# Fitting a helical minibinder to ZapA

This site on ZapA, a cell division protein from Enterobacterales, asks a binder to cover a long stretch of nonpolar helical surface while accommodating the charged and polar groups around it. The candidate is a 70-residue minibinder with two helices. All structures and binding effects here are computed, and none is measured.

Target: MKNALKLATKYAGFASIESDVLSGLENLELARIAVISAAEHMKSRDQEVVLEALSLVKQFMHQQRDAARSEIQKIRGVLSGELESYDD

Starting binder: SDDEEKEEIIRRSERETRKAEKTIAKLEEIASRTDSPRTKRVVAFLIGLVIYSLSAYLSAMKLIIDADDD

A model of the two together, with the target as the first chain:
Amino acid sequence: MKNALKLATKYAGFASIESDVLSGLENLELARIAVISAAEHMKSRDQEVVLEALSLVKQFMHQQRDAARSEIQKIRGVLSGELESYDD
Amino acid sequence: SDDEEKEEIIRRSERETRKAEKTIAKLEEIASRTDSPRTKRVVAFLIGLVIYSLSAYLSAMKLIIDADDD
């Protein structure tokens, strides 16, 4: 590994993305529960609009979460391989 | 190389920006299906979440690029 600082910075960047996305997903679930709880007080059209919008945002955030996790795992793999090389 | 790594980060940033733009366009179309100002405001809030998430992503990419230049 040429630059441990660069790898640590990448790890921190992707971990920050994952943390922010997880917080956003928690807020979306609370919003979804609130919409469902209020459903009998909403027109059917408006309920459909909000739930569909929540689903699209959830899908977008899931994609970001998965991409960040994938990059974190790649970095962990590099670090594991480098440690094995040096520990021999 | 540093240049190849930087180009990959730029490509990822462009890809995520395009995904966010597509999501926002879908959300705007969904919001057009209602005349309820309250419901439109809820969808506008959700658009704001997509923009915030994209901004956080781009800021992290910028941090990685800046560390590479040091």

Residues belong to the binder unless marked as ZapA's or the target's. Each mutant is built from, and compared with, the best design so far.

## Along both binder helices

The first mutant changes Ile30 to Val and Tyr57 to Phe. Ile30, on the first helix, rests against ZapA's Val49, Glu52 and Leu56; Tyr57, on the second, meets target Ile17. The pair is predicted to improve binding and is kept. Val30 gives up target Leu56, while Phe57 adds target Phe14 and Gln64. A ring without a hydroxyl may suit this largely nonpolar patch.

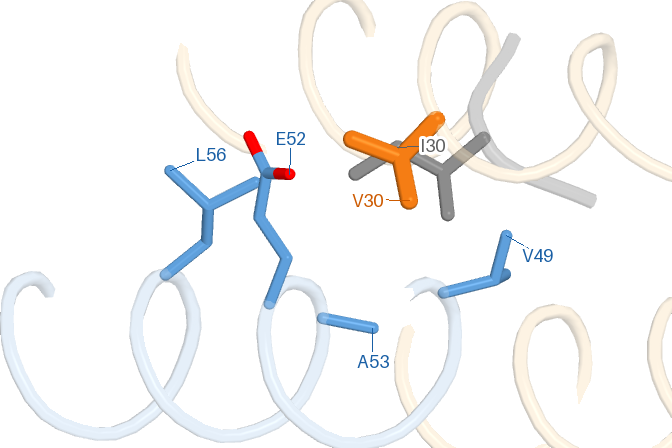
Ile30 to Val, with the old side chain gray, the new one orange, and target Val49, Glu52, Ala53 and Leu56 blue. The close-ups each come from a single predicted structure, whose polar contacts are dashed; some don't hold up in repeat predictions, and the text doesn't count them.

Next come Glu16 to Gln, Leu49 to Met and Ala56 to Asn. Glu16 only grazes ZapA's Phe60, Gln64 and Ala67, Leu49 its Leu28, and Ala56 its Asp20. This mutant is predicted to bind more tightly and becomes the best design so far. Gln16 hydrogen-bonds to target Gln64, Met49 settles against target Leu28 and Met61, and Asn56 makes only light contact. Both the new bond and methionine's flexible reach could contribute.

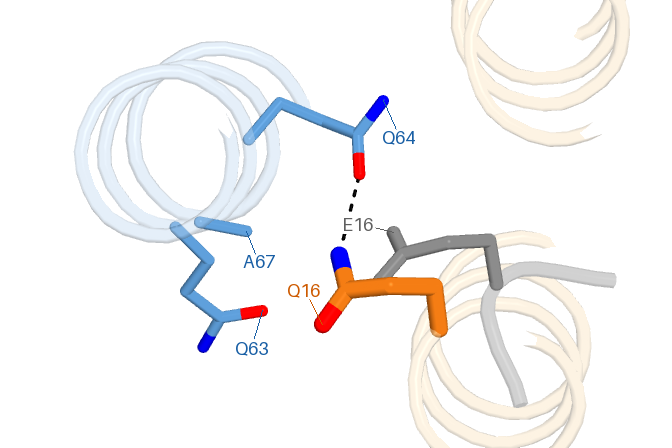
Glu16 to Gln beside target Gln63, Gln64 and Ala67.

Ile10 to Arg, Arg12 to Met and Thr39 to Val follow. Ile10 has no steady partner, Arg12 pairs with ZapA's Glu71 but lies near its Lys10 and Lys74, and Thr39 hydrogen-bonds to target Asp46. Together the mutations are predicted to stabilize the complex, and all carry forward. Met12 lies against target Phe14 and Glu71, Val39 adds target Val50, and Arg10 stays unengaged. Less repulsion and more nonpolar contact may outweigh the lost polar bonds, including that of Gln16.

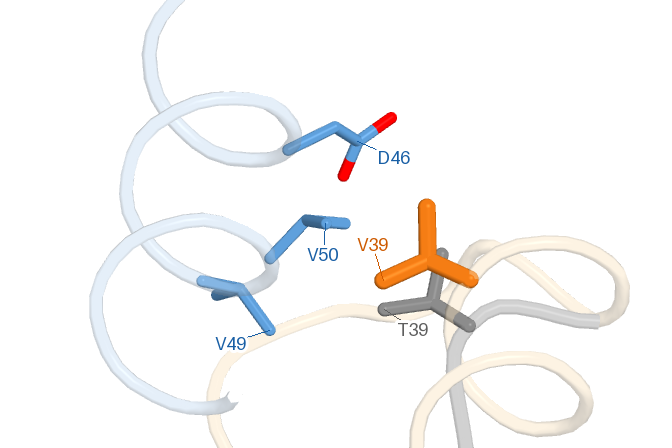
Thr39 to Val with target Asp46, Val49 and Val50.

## The second helix and its surroundings

Ser1 to Asn, Ala60 to Pro and Leu63 to Thr alter, respectively, a free terminus, a contact with target Gly13 and Ile17, and a glancing touch on target Thr9. Predicted binding is about the same, so they are set aside. Pro60 keeps alanine's partners. New packing elsewhere may offset losses that include a hydrogen bond between Asn56 and target Asp20.

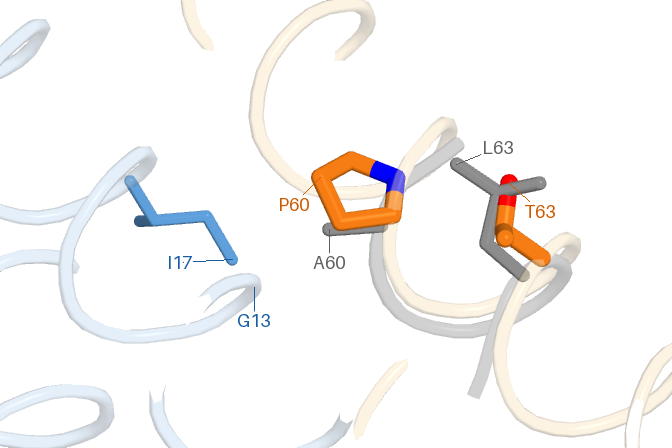
Ala60 to Pro and Leu63 to Thr, with target Gly13 and Ile17.

Another mutant combines Glu5 to Thr, Glu8 to Phe and Phe57 to Tyr. Glu5 forms salt bridges with ZapA's Lys6 and Lys10, Glu8 sits near its Glu71, and Phe57 covers its Ile17 and Gln64. The combination is predicted to impair binding and is dropped. Phe8 touches target Glu71 and Tyr57 keeps the ring's partners, but Thr5 cannot form salt bridges. That loss or the restored hydroxyl may be responsible.

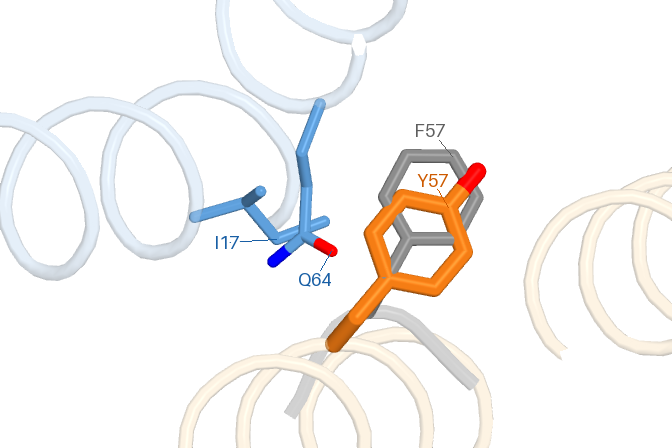
Phe57 to Tyr against target Ile17 and Gln64.

Lys19 to Arg, Met61 to Leu and Asp68 to Leu come next. Lys19 lies on ZapA's Phe60 and Gln63, Met61 meets its Phe14, and Asp68 pairs with its Lys6. The complex is predicted to be about equally stable, and nothing is adopted. Each replacement keeps the same packing partners, and the lost Asp68 salt bridge appears dispensable in this combination.

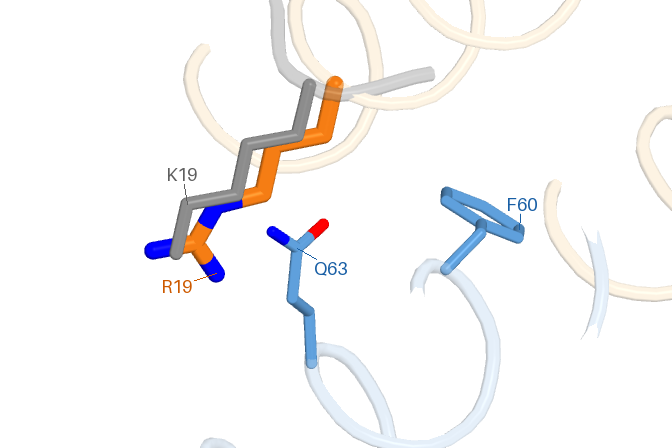
Lys19 to Arg beside target Phe60 and Gln63.

Lys19 to Arg returns with Leu46 to Phe and Ala60 to Ser. Leu46 sits among target Ala53, Leu54 and Val57. With little predicted effect on binding, the best design so far stands. Phe46 extends to target Leu28, while Arg19 and Ser60 retain the old contacts. Val39 loses target Val50, so gains and losses may cancel.

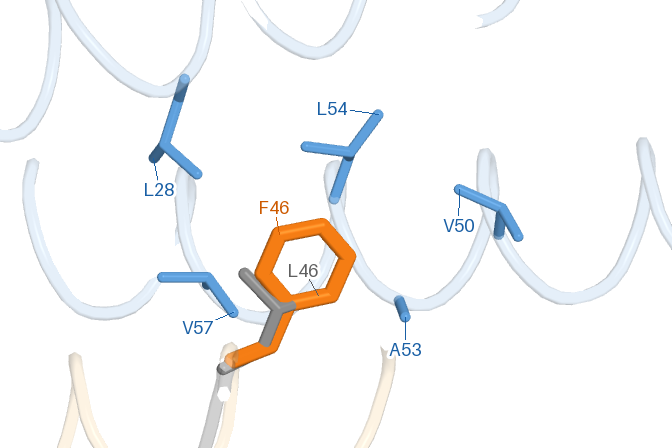
Leu46 to Phe among target Leu28, Val50, Ala53, Leu54 and Val57.

Ala60 to Pro is now paired with Ala67 to Val, where alanine touches target Thr9. This mutant is predicted to bind about as tightly and is not kept. Pro60 still meets target Gly13 and Ile17, while Val67 has no steady contact, suggesting that this edge contributes little.

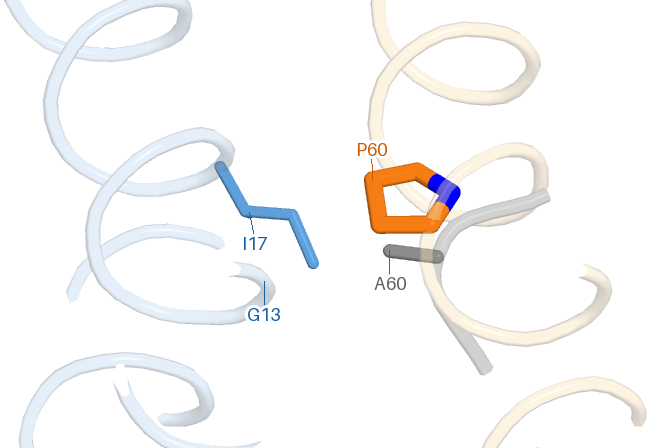
Ala60 to Pro facing target Gly13 and Ile17.

Glu28 to Arg, at a position without a steady target contact, also accompanies Ala60 to Pro. Predicted binding hardly moves, and neither is retained. Arg28 finds no partner. As in the other proline mutants, Phe57 gains target Ala67 while Asn56 loses its hydrogen bond, possibly an even trade.

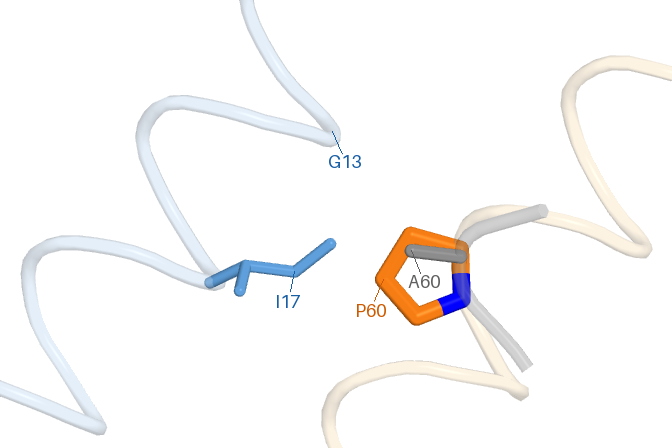
Target Gly13 and Ile17 beside the Ala60 to Pro mutation.

## The first helix and the loop

Met12 to Ile, Ala20 to Met and Arg33 to Ile all lie on the first helix. Met12 touches ZapA's Phe14 and Glu71, Ala20 meets its Phe60, and Arg33 pairs with its Glu52. The set is predicted to diminish binding and is discarded. Ile12 loses target Phe14, Met20 gains no partner, and Ile33 trades the salt bridge for packing on target Arg45 and Val49. Either loss could matter.

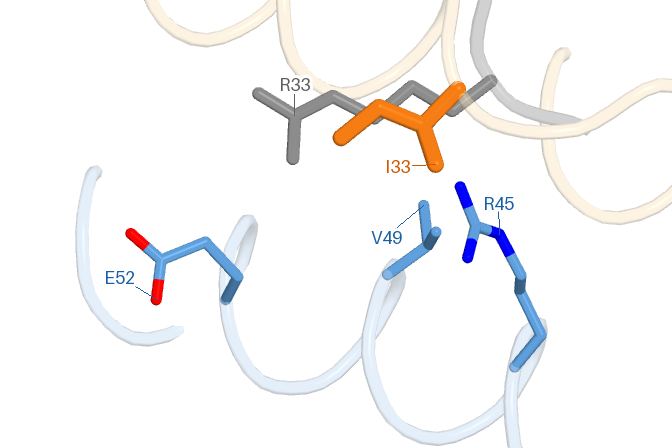
Arg33 to Ile near target Arg45, Val49 and Glu52.

Glu8 to Arg reverses a charge near target Glu71, while Lys19 to Gln removes one beside target Phe60 and Gln63. No clear change in binding is predicted, so both are left behind. Gln19 keeps only target Phe60. Arg8 pairs with ZapA's Glu71 but approaches its Lys10 and Lys74, perhaps exchanging one repulsion for another.

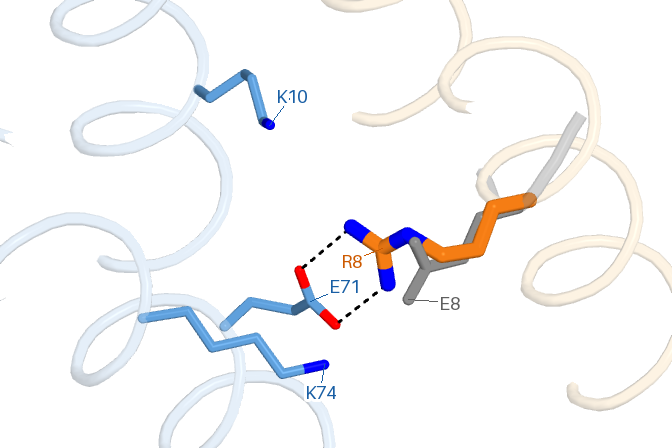
Glu8 to Arg among target Lys10, Glu71 and Lys74.

Glu8 to Arg is then joined by Thr34 to Ser, in the loop, where threonine hydrogen-bonds to target Asp46 and touches target Val49. Predicted stability stays level, and the mutant is passed over. Arg8 meets the same mixed charges, and Ser34 preserves both interactions, probably because it retains the hydroxyl.

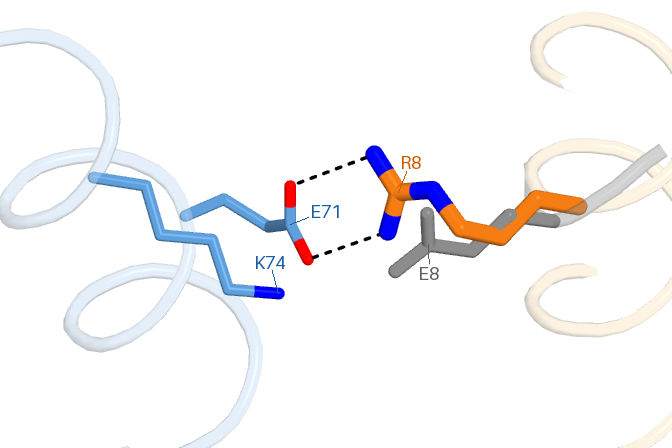
Glu8 to Arg with target Glu71 and Lys74.

Val30 to Ala, Arg33 to Lys and Asp66 to Glu follow. Val30 rests on target Val49 and Glu52, Arg33 pairs with that glutamate, and Asp66 has no steady partner. Binding is predicted to be essentially unchanged, and none carries forward. Ala30 loses target Val49 and Glu66 remains free. Lys33 keeps the salt bridge and gains a backbone hydrogen bond with target Arg45, which may compensate.

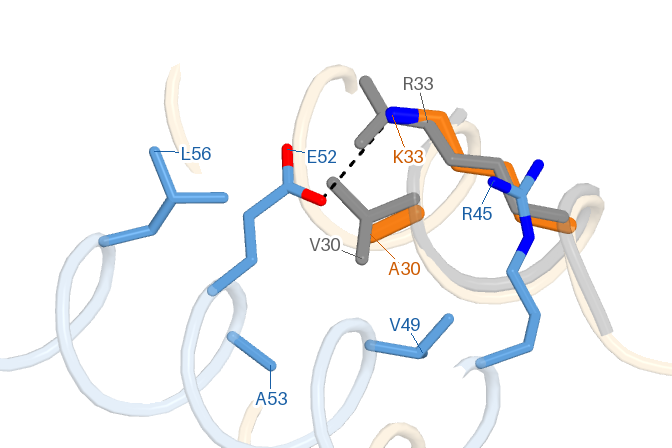
Arg33 to Lys and Val30 to Ala near target Arg45, Val49 and Glu52.

## The middle and ends of the binding face

Ser53 to Asn and Phe57 to Leu both border target Gln64, which hydrogen-bonds to the serine and touches the ring. The pair is predicted to destabilize the complex and is dropped. Asn53 lies against target Phe60, and Leu57 retains only target Ile17. Losing hold of the glutamine is a plausible cause.

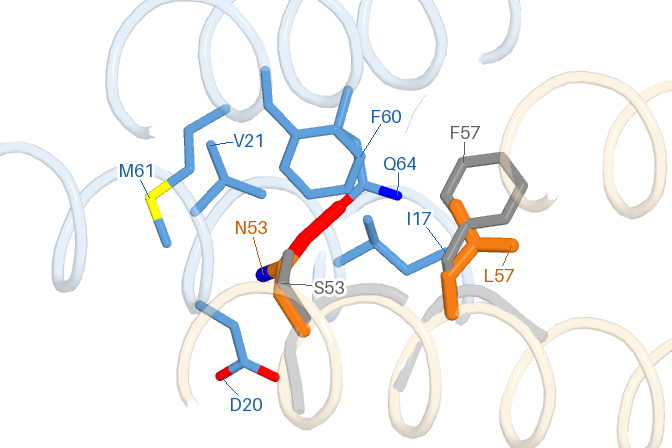
Ser53 to Asn and Phe57 to Leu near target Ile17, Phe60 and Gln64.

Asp2 to Glu lengthens a salt-bridge partner of target Lys6, and Met61 to Phe replaces a side chain resting on target Phe14. This mutant is predicted to bind more weakly and is set aside. Phe61 keeps its partner, but both Glu2 and Asp68 lack the bridge to target Lys6, which may loosen this end.

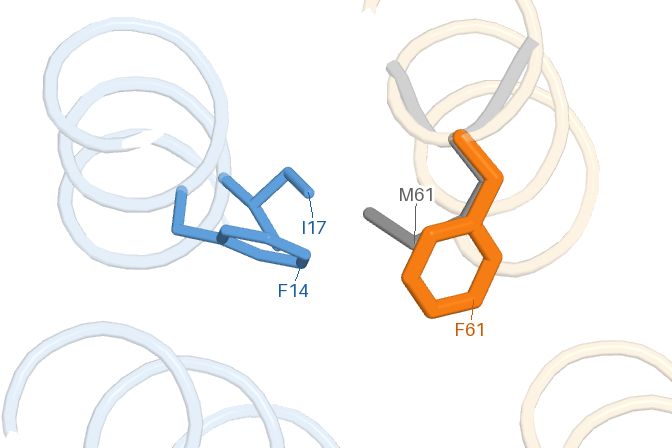
Met61 to Phe beside target Phe14 and Ile17.

Next are Thr34 to Asn, Val42 to Leu and Leu46 to Trp. Thr34 bonds to ZapA's Asp46, Val42 brushes its Val50, and Leu46 covers its Ala53, Leu54 and Val57. Predicted to impair binding, the mutations are not adopted. These contacts persist and Trp46 adds target Val50, but Met49, Phe57 and Ala67 lose target Met61, Gln64 and Thr9, respectively. The bulky indole may disturb packing farther along the helix.

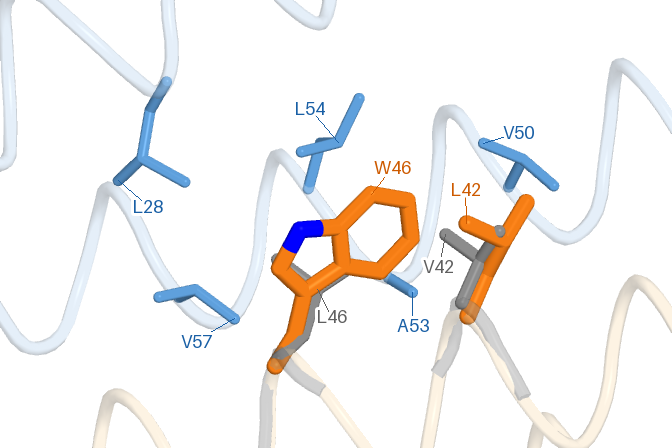
Leu46 to Trp and Val42 to Leu near target Val50, Ala53, Leu54 and Val57.

Glu8 to Asn and Thr34 to His, near target Glu71 and Asp46 respectively, come with Ile64 to Glu, where isoleucine lies on target Lys10 and Phe14. The mutant is predicted to bind far more weakly and is discarded. The binder shifts: Asn8 is unengaged, His34 reaches target Met42, Glu64 sits near the like-charged target Glu71, and Asp2 and Glu5 lose their salt bridges. Placing a charge at a nonpolar contact may drive the move.

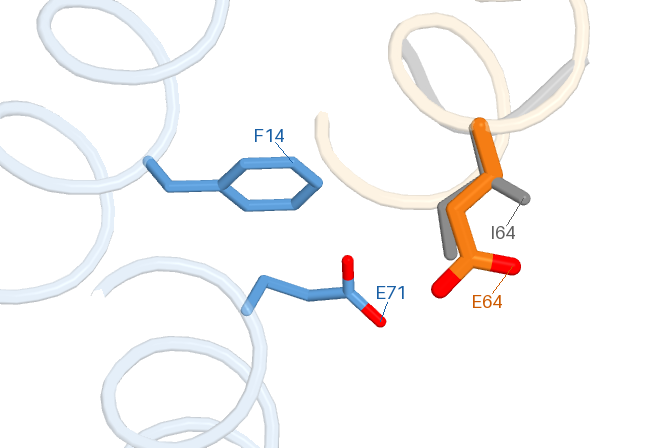
Ile64 to Glu with target Phe14 and Glu71, the old binder overlaid on the new pose.

Val39 to Asn, Leu46 to Trp and Ile64 to Tyr replace aliphatic residues whose partners include target Val50, Leu54 and Phe14, respectively. They are predicted to diminish binding greatly and are rejected. Asn39 bonds to the backbone of target His41, and Tyr64 to that of target Gln64 and Ala68. Trp46 spreads onto target Leu28, Ala31 and Val35, while Met49 loses that leucine. The new partners suggest that added bulk and polarity distort the fit.

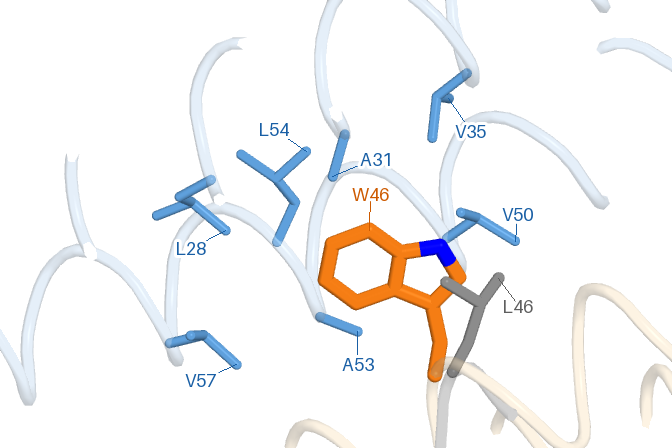
Leu46 to Trp near target Leu28, Ala31, Val35 and Leu54, the old binder overlaid on the new pose.

## The whole interface

The best design overall is the third mutant, predicted to bind far more tightly than the start, with a confidently modelled interface. It carries Arg10, Met12, Gln16, Val30, Val39, Met49, Asn56 and Phe57.

Final binder: SDDEEKEEIRRMSERQTRKAEKTIAKLEEVASRTDSPRVKRVVAFLIGMVIYSLSNFLSAMKLIIDADDD

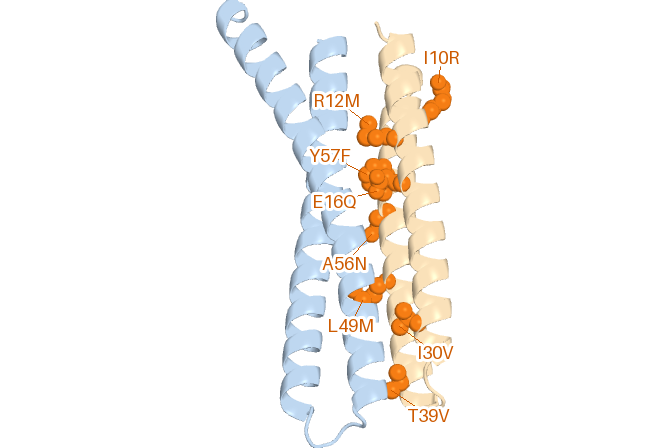
The final complex, with ZapA pale blue, the binder pale orange and side chains changed from the start as orange spheres.

The predictions favor a nonpolar face of moderately sized side chains. Leu27, Val30, Val39, Leu46 and Val50 cover ZapA's helix from its Val49 to its Phe60, and flexible Met49 reaches target Leu28 and Met61. Phe57 lays a ring on target Ile17, while Met12, Met61 and Ile64 gather around target Phe14.

They also favor matched polar groups: acidic Asp2 and Glu5 by target Lys6 and Lys10, a positive residue at 33 for target Glu52, and small hydroxyl side chains at 34 and 53 for target Asp46 and Gln64. Position 19 tolerates other long polar residues, and position 60 other compact ones.

Because the mutations come in groups, individual blame remains an inference. The predictions nonetheless disfavor combinations that put tryptophan at 46, put glutamate or tyrosine at 64, release target Gln64, or strip salt bridges from the binder's amino-terminal end.